Designing a minibinder against a WbqC-like protein

This site asks a binder to cover exposed aromatic rings and a proline while accommodating the acidic and amide side chains beside them. Burying nonpolar surface is generally favorable, but polar groups that lose their water need new partners. The target is a WbqC-like protein from the Bacteroidota/Chlorobiota group, and the binder is a helical protein of 69 residues. All structures and outcomes here are computed rather than measured, so read every effect on binding as a prediction.

Target sequence: MKIVVESQYFPPLAYFCLFLSSENLTIDIFEYYQKQSYRNRFQIVTSQGTQSFSVPVVKGNQKKALKEIKIDYHESWVNVHWRSIFSAYGKSPFFEYYANFFEKILYKKPIFLVDLNMEILTTCLKLIGIKKNFEITEKYLNLEKNSEYTDFRSAIHPKNKSQIDSIYKPMAYQQVFGSKFEDNMSIIDLLFCEGNNAYNILKASIPNKLSHEIVT

Starting binder: SAIEYLARHPEIYEKLVEKLGENYVQNTIDFVREEAEKFSKKAPARTFKALMKRAGASKEEIREFVKSQ

Predicted structure:
Amino acid sequence: MKIVVESQYFPPLAYFCLFLSSENLTIDIFEYYQKQSYRNRFQIVTSQGTQSFSVPVVKGNQKKALKEIKIDYHESWVNVHWRSIFSAYGKSPFFEYYANFFEKILYKKPIFLVDLNMEILTTCLKLIGIKKNFEITEKYLNLEKNSEYTDFRSAIHPKNKSQIDSIYKPMAYQQVFGSKFEDNMSIIDLLFCEGNNAYNILKASIPNKLSHEIVT
Amino acid sequence: SAIEYLARHPEIYEKLVEKLGENYVQNTIDFVREEAEKFSKKAPARTFKALMKRAGASKEEIREFVKSQ
Repeated sequence: MKIVVESQYFPPLAYFCLFLSSENLTIDIFEYYQKQSYRNRFQIVTSQGTQSFSVPVVKGNQKKALKEIKIDYHESWVNVHWRSIFSAYGKSPFFEYYANFFEKILYKKPIFLVDLNMEILTTCLKLIGIKKNFEITEKYLNLEKNSEYTDFRSAIHPKNKSQIDSIYKPMAYQQVFGSKFEDNMSIIDLLFCEGNNAYNILKASIPNKLSHEIVT
Repeated sequence: SAIEYLARHPEIYEKLVEKLGENYVQNTIDFVREEAEKFSKKAPARTFKALMKRAGASKEEIREFVKSQ
């Protein structure tokens, strides 16, 4: 079964559950950019609760393909995102083993959002040990002509909890802050808190129904 | 040194195993051994300090661990 999904910024656990449970995954970089989504936003658990951080983009209200979206560096958002990550996870068990990879990516200041998202994604896949390959679209994907795809674009979204339940069954792990487990945070929450155990947590977070239907 | 501390303090090791599971603790020890030279001499101590807190070690147990590192 072929799955299509969009590029996301520091994607949440559910996104990586989709990688683990799929045989064929394609990332659509020709889809039209949508605001207020994980395409440019991530969530983490801080001392003040869950907080979201967004990458500002140039002319984000225009109808443009994701691959055409440029990052806006007018504001010092790179420092804000990095210092927020450091503040949230600096005391976590595995921060020092992984932090430098993400700091270096952020401070490269790439021009296009898709390049930022893809470098973070491939880094996360490597650090977790997910060895599955994926494809990237080379042109606009017409799903009416490509009916073999199952469309997961925008399925993993801050405002769409019912679709997330079909992809991700939370397995709690100890987070740095809070008394209650906050599910489906950015993958870096899992990496910094669980280290080399992150793969096992993700695998245990796949619903049995989804795992059965996708693998076969 | 952090791994040596756990070897000399079986009560701390047992707290970690009870809360986190023996496979998790051993895999973490192995990971720390492989990665310690690539990062910071203090990274192992910070890893196990955080895990001891997670496992419910007392403030005194944590303080003594930190002083030994």

Each variant carries an edit to the binder and is compared with the reference, the best design so far. At first, the reference is the starting binder.

1. What does N27T do in helix 3, where the binder's Asn27 only grazes the target's Asn196? The edit is predicted to be tolerated, with no clear gain, so the reference stays. Thr27 makes the same marginal contact, which suggests that little depends on the amide side chain here.

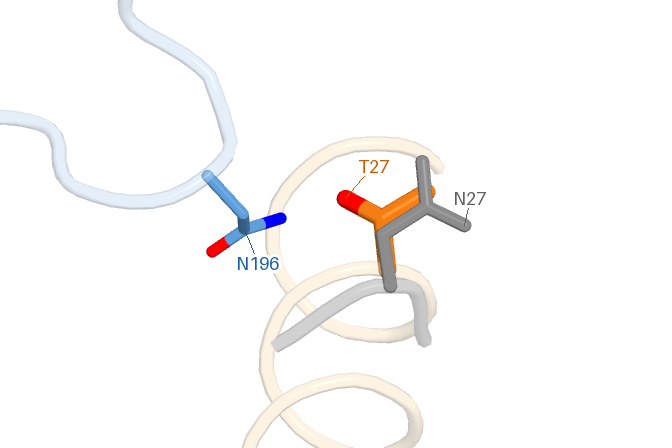
N27T is shown beside target Asn196, with the old side chain in gray, the new one in orange and the target residue in blue. These views use one predicted model apiece and draw its polar contacts as dashes; the discussion ignores those that don't recur across predictions.

2. How does F31S fare, given that the binder's Phe31 rests against target Phe94, Tyr97 and Asn196? It underperforms severely in silico and is dropped. The variant has no reliably modeled binding position. Serine is small and polar, so it probably cannot replace the broad nonpolar face that phenylalanine offers the target's rings.

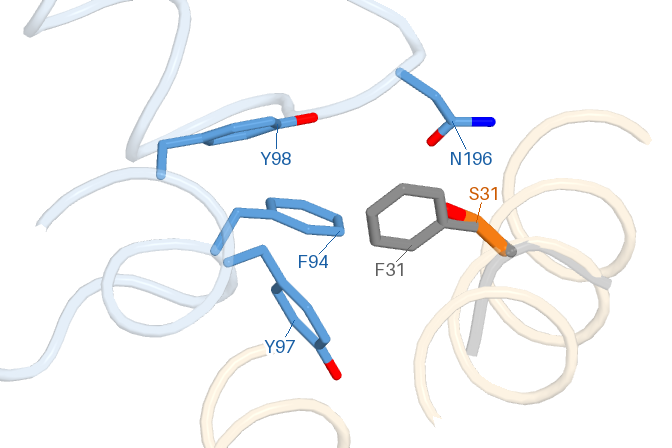
F31S is laid onto the earlier design's pose, with target Phe94, Tyr97, Tyr98 and Asn196.

3. What follows from T47W in helix 4, where the binder's Thr47 lies against target Pro93 and Phe94 and hydrogen-bonds to Tyr97 and the Pro93 backbone? The edit is predicted to be highly damaging and is not kept. No dependable arrangement of the complex emerges. Tryptophan removes the hydroxyl and adds a large ring system, so both lost hydrogen bonding and crowding are plausible causes.

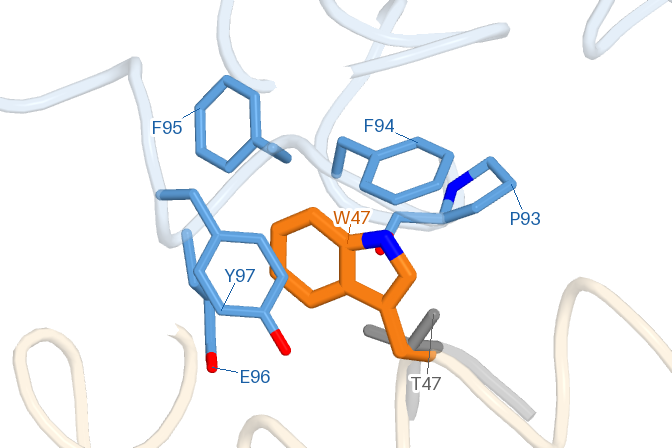
T47W is overlaid on the earlier design's pose, beside target Pro93, Phe94, Phe95, Glu96 and Tyr97.

4. What is the effect of A43P, early in helix 4, where the binder's Ala43 touches target Glu96 and Tyr97? The variant underperforms in silico and is set aside. Pro43 has no lasting contact with the target, and Tyr97 loses its packing with binder Phe39 and its hydrogen bond with Thr47. In exchange, binder Pro44 meets Tyr97, and Arg46 hydrogen-bonds to the backbone of target Gly90. Proline restricts the backbone and may shift this segment into a poorer fit.

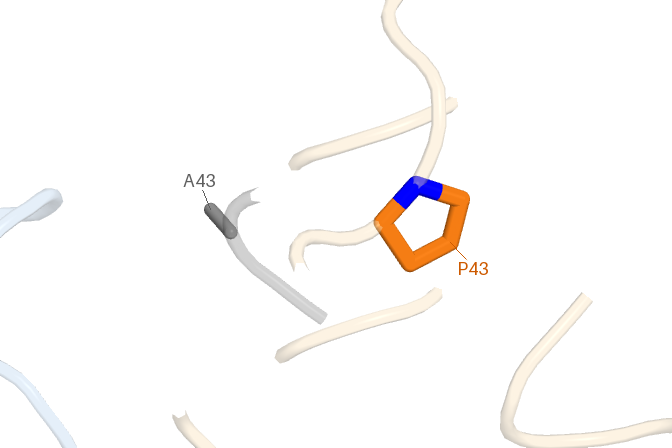
A43P is shown with the old binder laid onto the new pose and no target residue near enough to draw.

5. How does T47F compare with the reference, whose Thr47 contacts target Pro93 and Phe94 and hydrogen-bonds to Pro93 and Tyr97? It underperforms by a wide margin in silico, and threonine stays. The binder cannot be placed with confidence. Phenylalanine is smaller than tryptophan but still bulky and without a hydroxyl, so extra nonpolar surface seems a poor substitute for threonine's compact, polar fit.

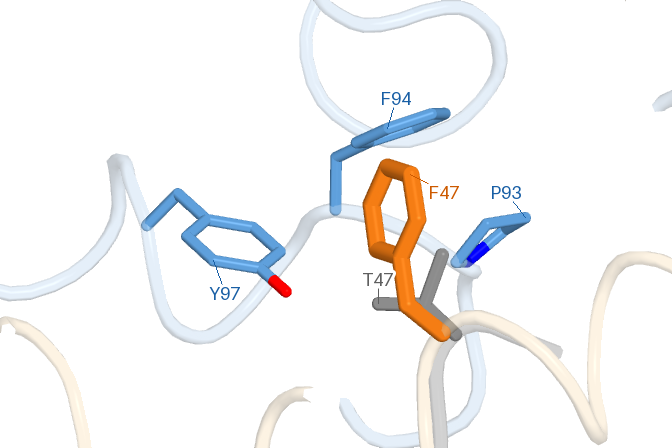
T47F is placed on the earlier design's pose, with target Pro93, Phe94 and Tyr97.

6. What happens with P44V in helix 4, where the binder's Pro44 just brushes target Tyr97? The edit is predicted to be damaging and is discarded. Val44 is equally peripheral, but other contacts move. Binder Thr47 gains packing against Tyr97, while Glu35 and Ala43 lose theirs, and binder Phe31 parts from target Phe94. Proline often suits the first turn of a helix, and it may help position its neighbors here.

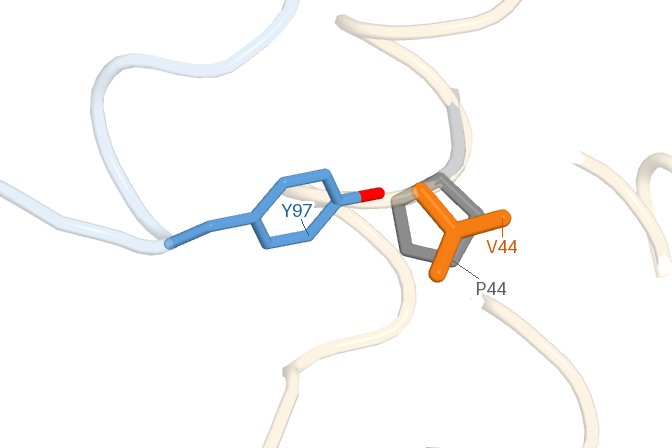
P44V is shown next to target Tyr97.

7. What comes of Y24R in helix 3, where the binder's Tyr24 leans on target Asn197? The variant outperforms the reference in silico and takes its place. Arg24 keeps the Asn197 contact and adds a salt bridge to target Glu194, while the backbone of binder Asn27 gains a hydrogen bond to target Asn196. A long, positive side chain probably helps because it can reach the acid without leaving the nearby amide.

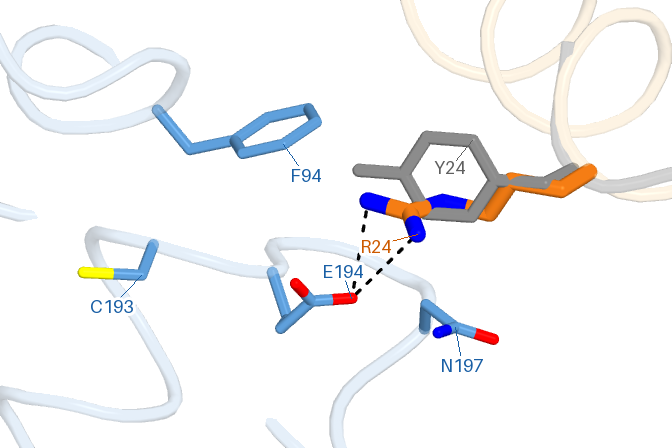
Y24R is shown among target Phe94, Cys193, Glu194 and Asn197.

8. With Arg24 carried forward, what does S40K do in the loop where the binder's Ser40 lightly touches target Glu96? It is predicted to be damaging, so serine remains. Lys40 finds no steady partner on the target. Binder Phe39 loses contact with target Tyr97, and binder Ala43 with Glu96, although Arg46 gains a hydrogen bond to the target's Gly90 backbone. A nearby acid does not guarantee a salt bridge, and the edit may instead disturb the loop's shape.

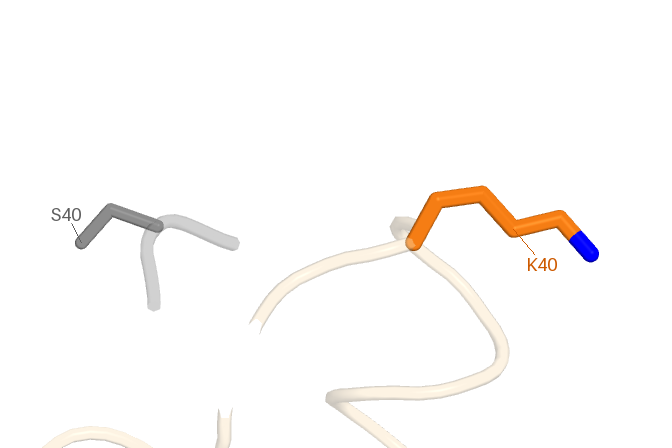
S40K is shown with the old binder overlaid on the new pose and no target residue within drawing range.

9. How does P44V behave alongside Arg24, with the binder's Pro44 still at the fringe of target Tyr97? The variant underperforms sharply in silico and is rejected. Val44 hardly reaches Tyr97, which again gains packing with binder Thr47 and loses it with Ala43. This supports a shaping role for proline, though the contacts do not explain why the penalty is larger here.

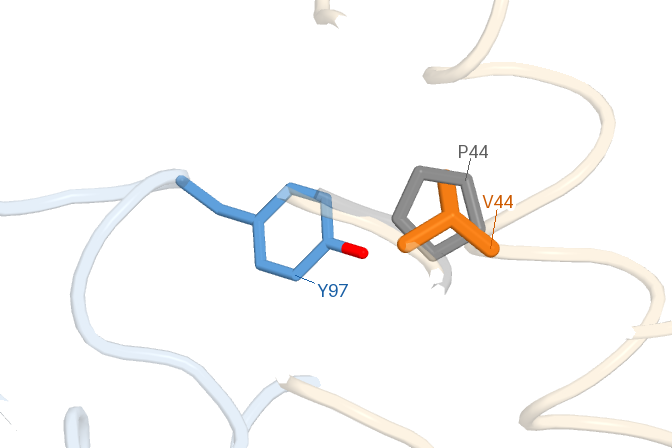
P44V is shown in the Arg24 binder, near target Tyr97.

10. What results from V32Y in helix 3, where the binder's Val32 makes only glancing contact with target Tyr97? The edit is predicted to be severely damaging, and valine is retained. The modeled complex is too uncertain to assign new contacts. Tyrosine may be too large for the space, crowding either the target's rings or the binder's own helices.

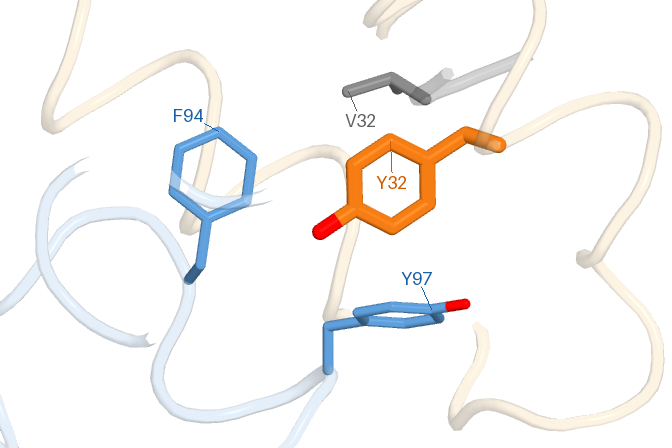
V32Y is shown with target Phe94 and Tyr97.

11. How does the design respond to F31Q, which replaces the binder ring lying against target Phe94, Tyr97 and Asn196? It underperforms heavily in silico, leaving the reference unchanged. No trustworthy binding geometry is found. Glutamine is longer than serine, yet both fare poorly, suggesting that this position needs a flat, nonpolar surface as well as reach.

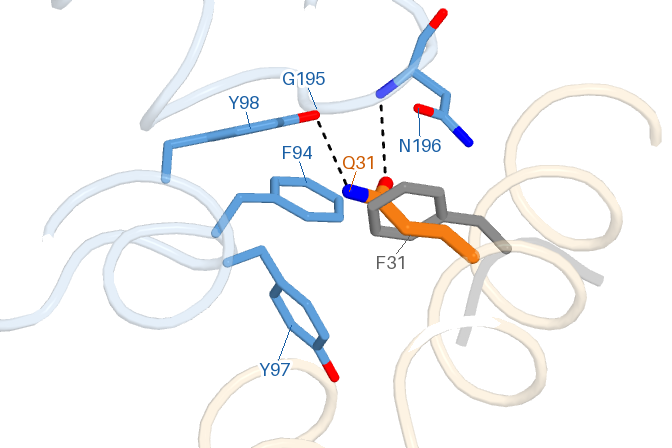
F31Q is shown among target Phe94, Tyr97, Tyr98, Gly195 and Asn196.

12. What does the charge reversal R63E do in helix 5, where the binder's Arg63 has no persistent contact with the target? It is predicted to be tolerated, about level with the reference, and is not carried forward. Glu63 also stays clear of the target, which probably explains why the charge matters so little.

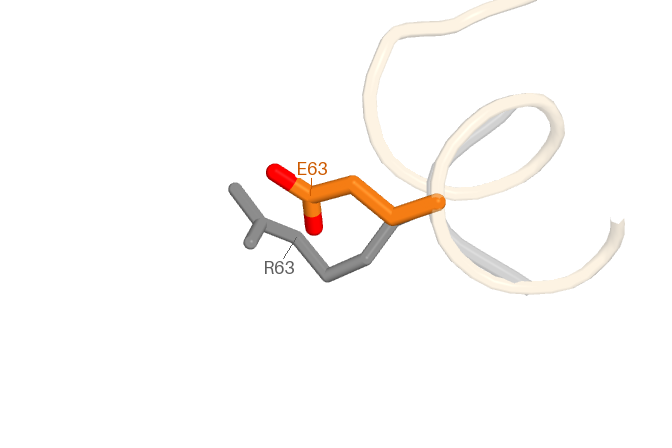
R63E is shown with no target residue close enough to appear.

13. What does the charge reversal E35R do in helix 3, where the binder's Glu35 lies along target Tyr97? The edit is predicted to be strongly advantageous, and Y24R+E35R becomes the reference. Arg35 lies against the same tyrosine and gains no new partner, so the contacts alone do not explain the improvement. Arginine's flat, positive end can interact favorably with an aromatic ring, and removing a negative charge may suit a site containing Glu96 and Glu194. Both explanations are inferences.

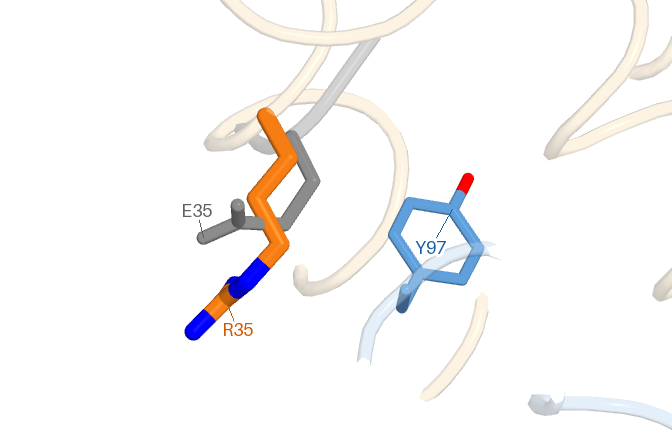
E35R is shown beside target Tyr97.

14. What happens with the reversion R24Y, now that the binder's Arg24 touches target Asn197 and holds Glu194 through a salt bridge and a hydrogen bond to its backbone? The variant underperforms in silico, so arginine stays. Tyr24 contacts both target residues and hydrogen-bonds to Glu194, but forms no salt bridge. The bond from the binder's Asn27 backbone to target Asn196 disappears, as does the packing of binder Arg46 against target Glu96. Charge pairing appears to remain useful with Arg35 present.

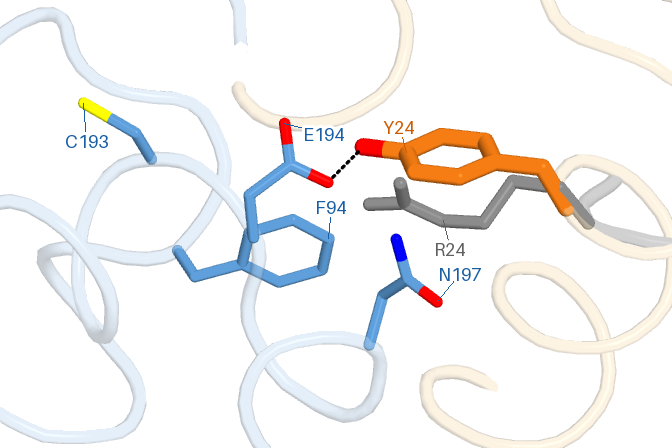
R24Y is shown with target Phe94, Cys193, Glu194 and Asn197.

15. How does T47W fare in the Y24R+E35R reference, where the binder's Thr47 sits against target Pro93 and Phe94 and hydrogen-bonds to the Pro93 backbone? It is again predicted to be highly damaging and is dropped. The binder's placement is unresolved. The arginines gained elsewhere apparently cannot offset the added bulk or missing hydroxyl at this position.

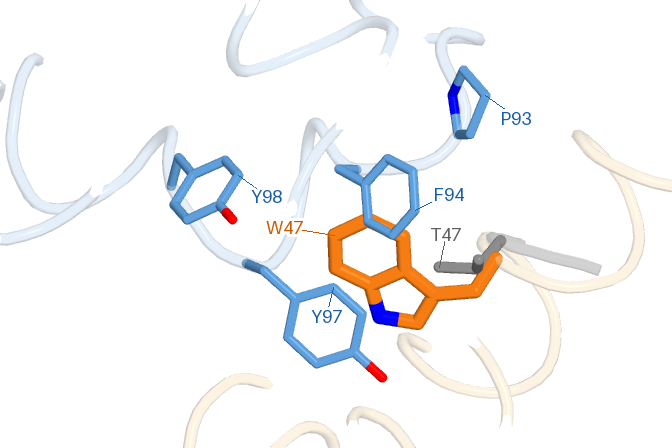
T47W is laid onto the earlier design's pose, near target Pro93, Phe94, Tyr97 and Tyr98.

16. What is the effect of R24D, replacing the binder arginine that pairs with target Glu194 and rests on Asn197? The variant underperforms in silico and is not adopted. Asp24 loses the interactions with Glu194 and only skims Asn197. Aspartate is short and shares glutamate's negative charge, so this result, like that for tyrosine, is consistent with a preference for a long, positive side chain.

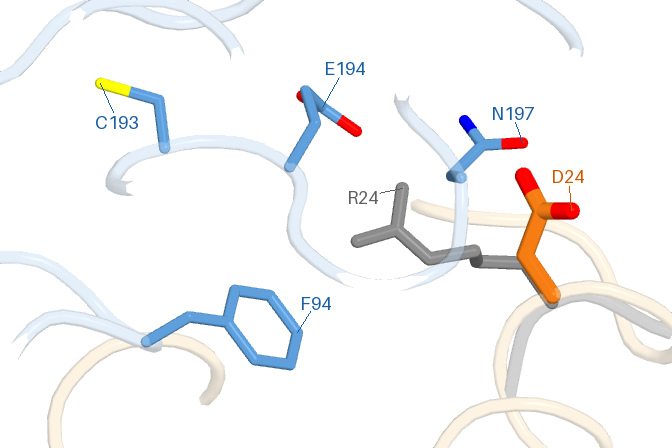
R24D is shown beside target Phe94, Cys193, Glu194 and Asn197.

The best design overall is Y24R+E35R. It greatly outperforms the starting binder in silico, and its interface is modeled with confidence.

Final binder: SAIEYLARHPEIYEKLVEKLGENRVQNTIDFVRERAEKFSKKAPARTFKALMKRAGASKEEIREFVKSQ

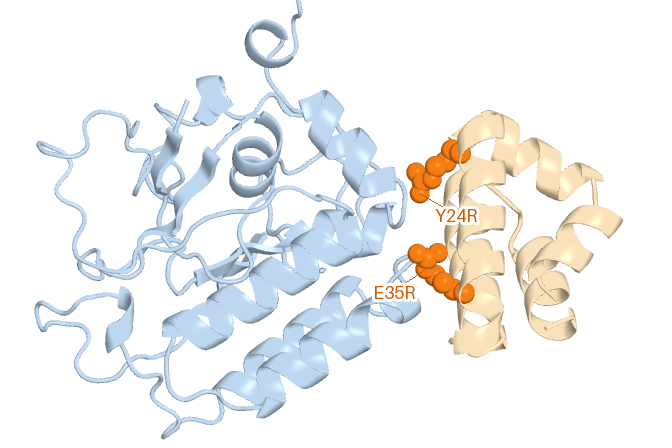
The whole final complex is shown with the target in pale blue, the binder in pale orange and the side chains changed by Y24R+E35R as orange spheres.

For this target, the predictions favor a closely fitted nonpolar center flanked by positive side chains. At the center, binder position 31 calls for a ring such as phenylalanine, which meets target Phe94, Tyr97, Tyr98 and Asn196 in the final model. Position 47 favors compact threonine, which fits against target Pro93 and Phe94 and hydrogen-bonds to the Pro93 backbone. Binder Val32, Phe39 and Ala43 surround target Tyr97, binder Thr28 touches Phe94, and binder Ala50 and Leu51 cover Pro93.

Around that center, the predictions favor arginine at binder position 24, paired with target Glu194, and at position 35, against target Tyr97. Binder Arg46 and Arg54 form modeled salt bridges with target Glu96 and Glu194, respectively. No variant edits these two, or Thr28, Phe39, Ala50 or Leu51, so their roles rest on the modeled contacts alone.

The predictions argue against serine or glutamine at binder position 31, large aromatic side chains at 32 or 47, and tyrosine or aspartate in place of Arg24. They also favor keeping Ser40, Ala43 and Pro44 around the start of helix 4, where even a residue with little direct contact may set how its neighbors meet the target.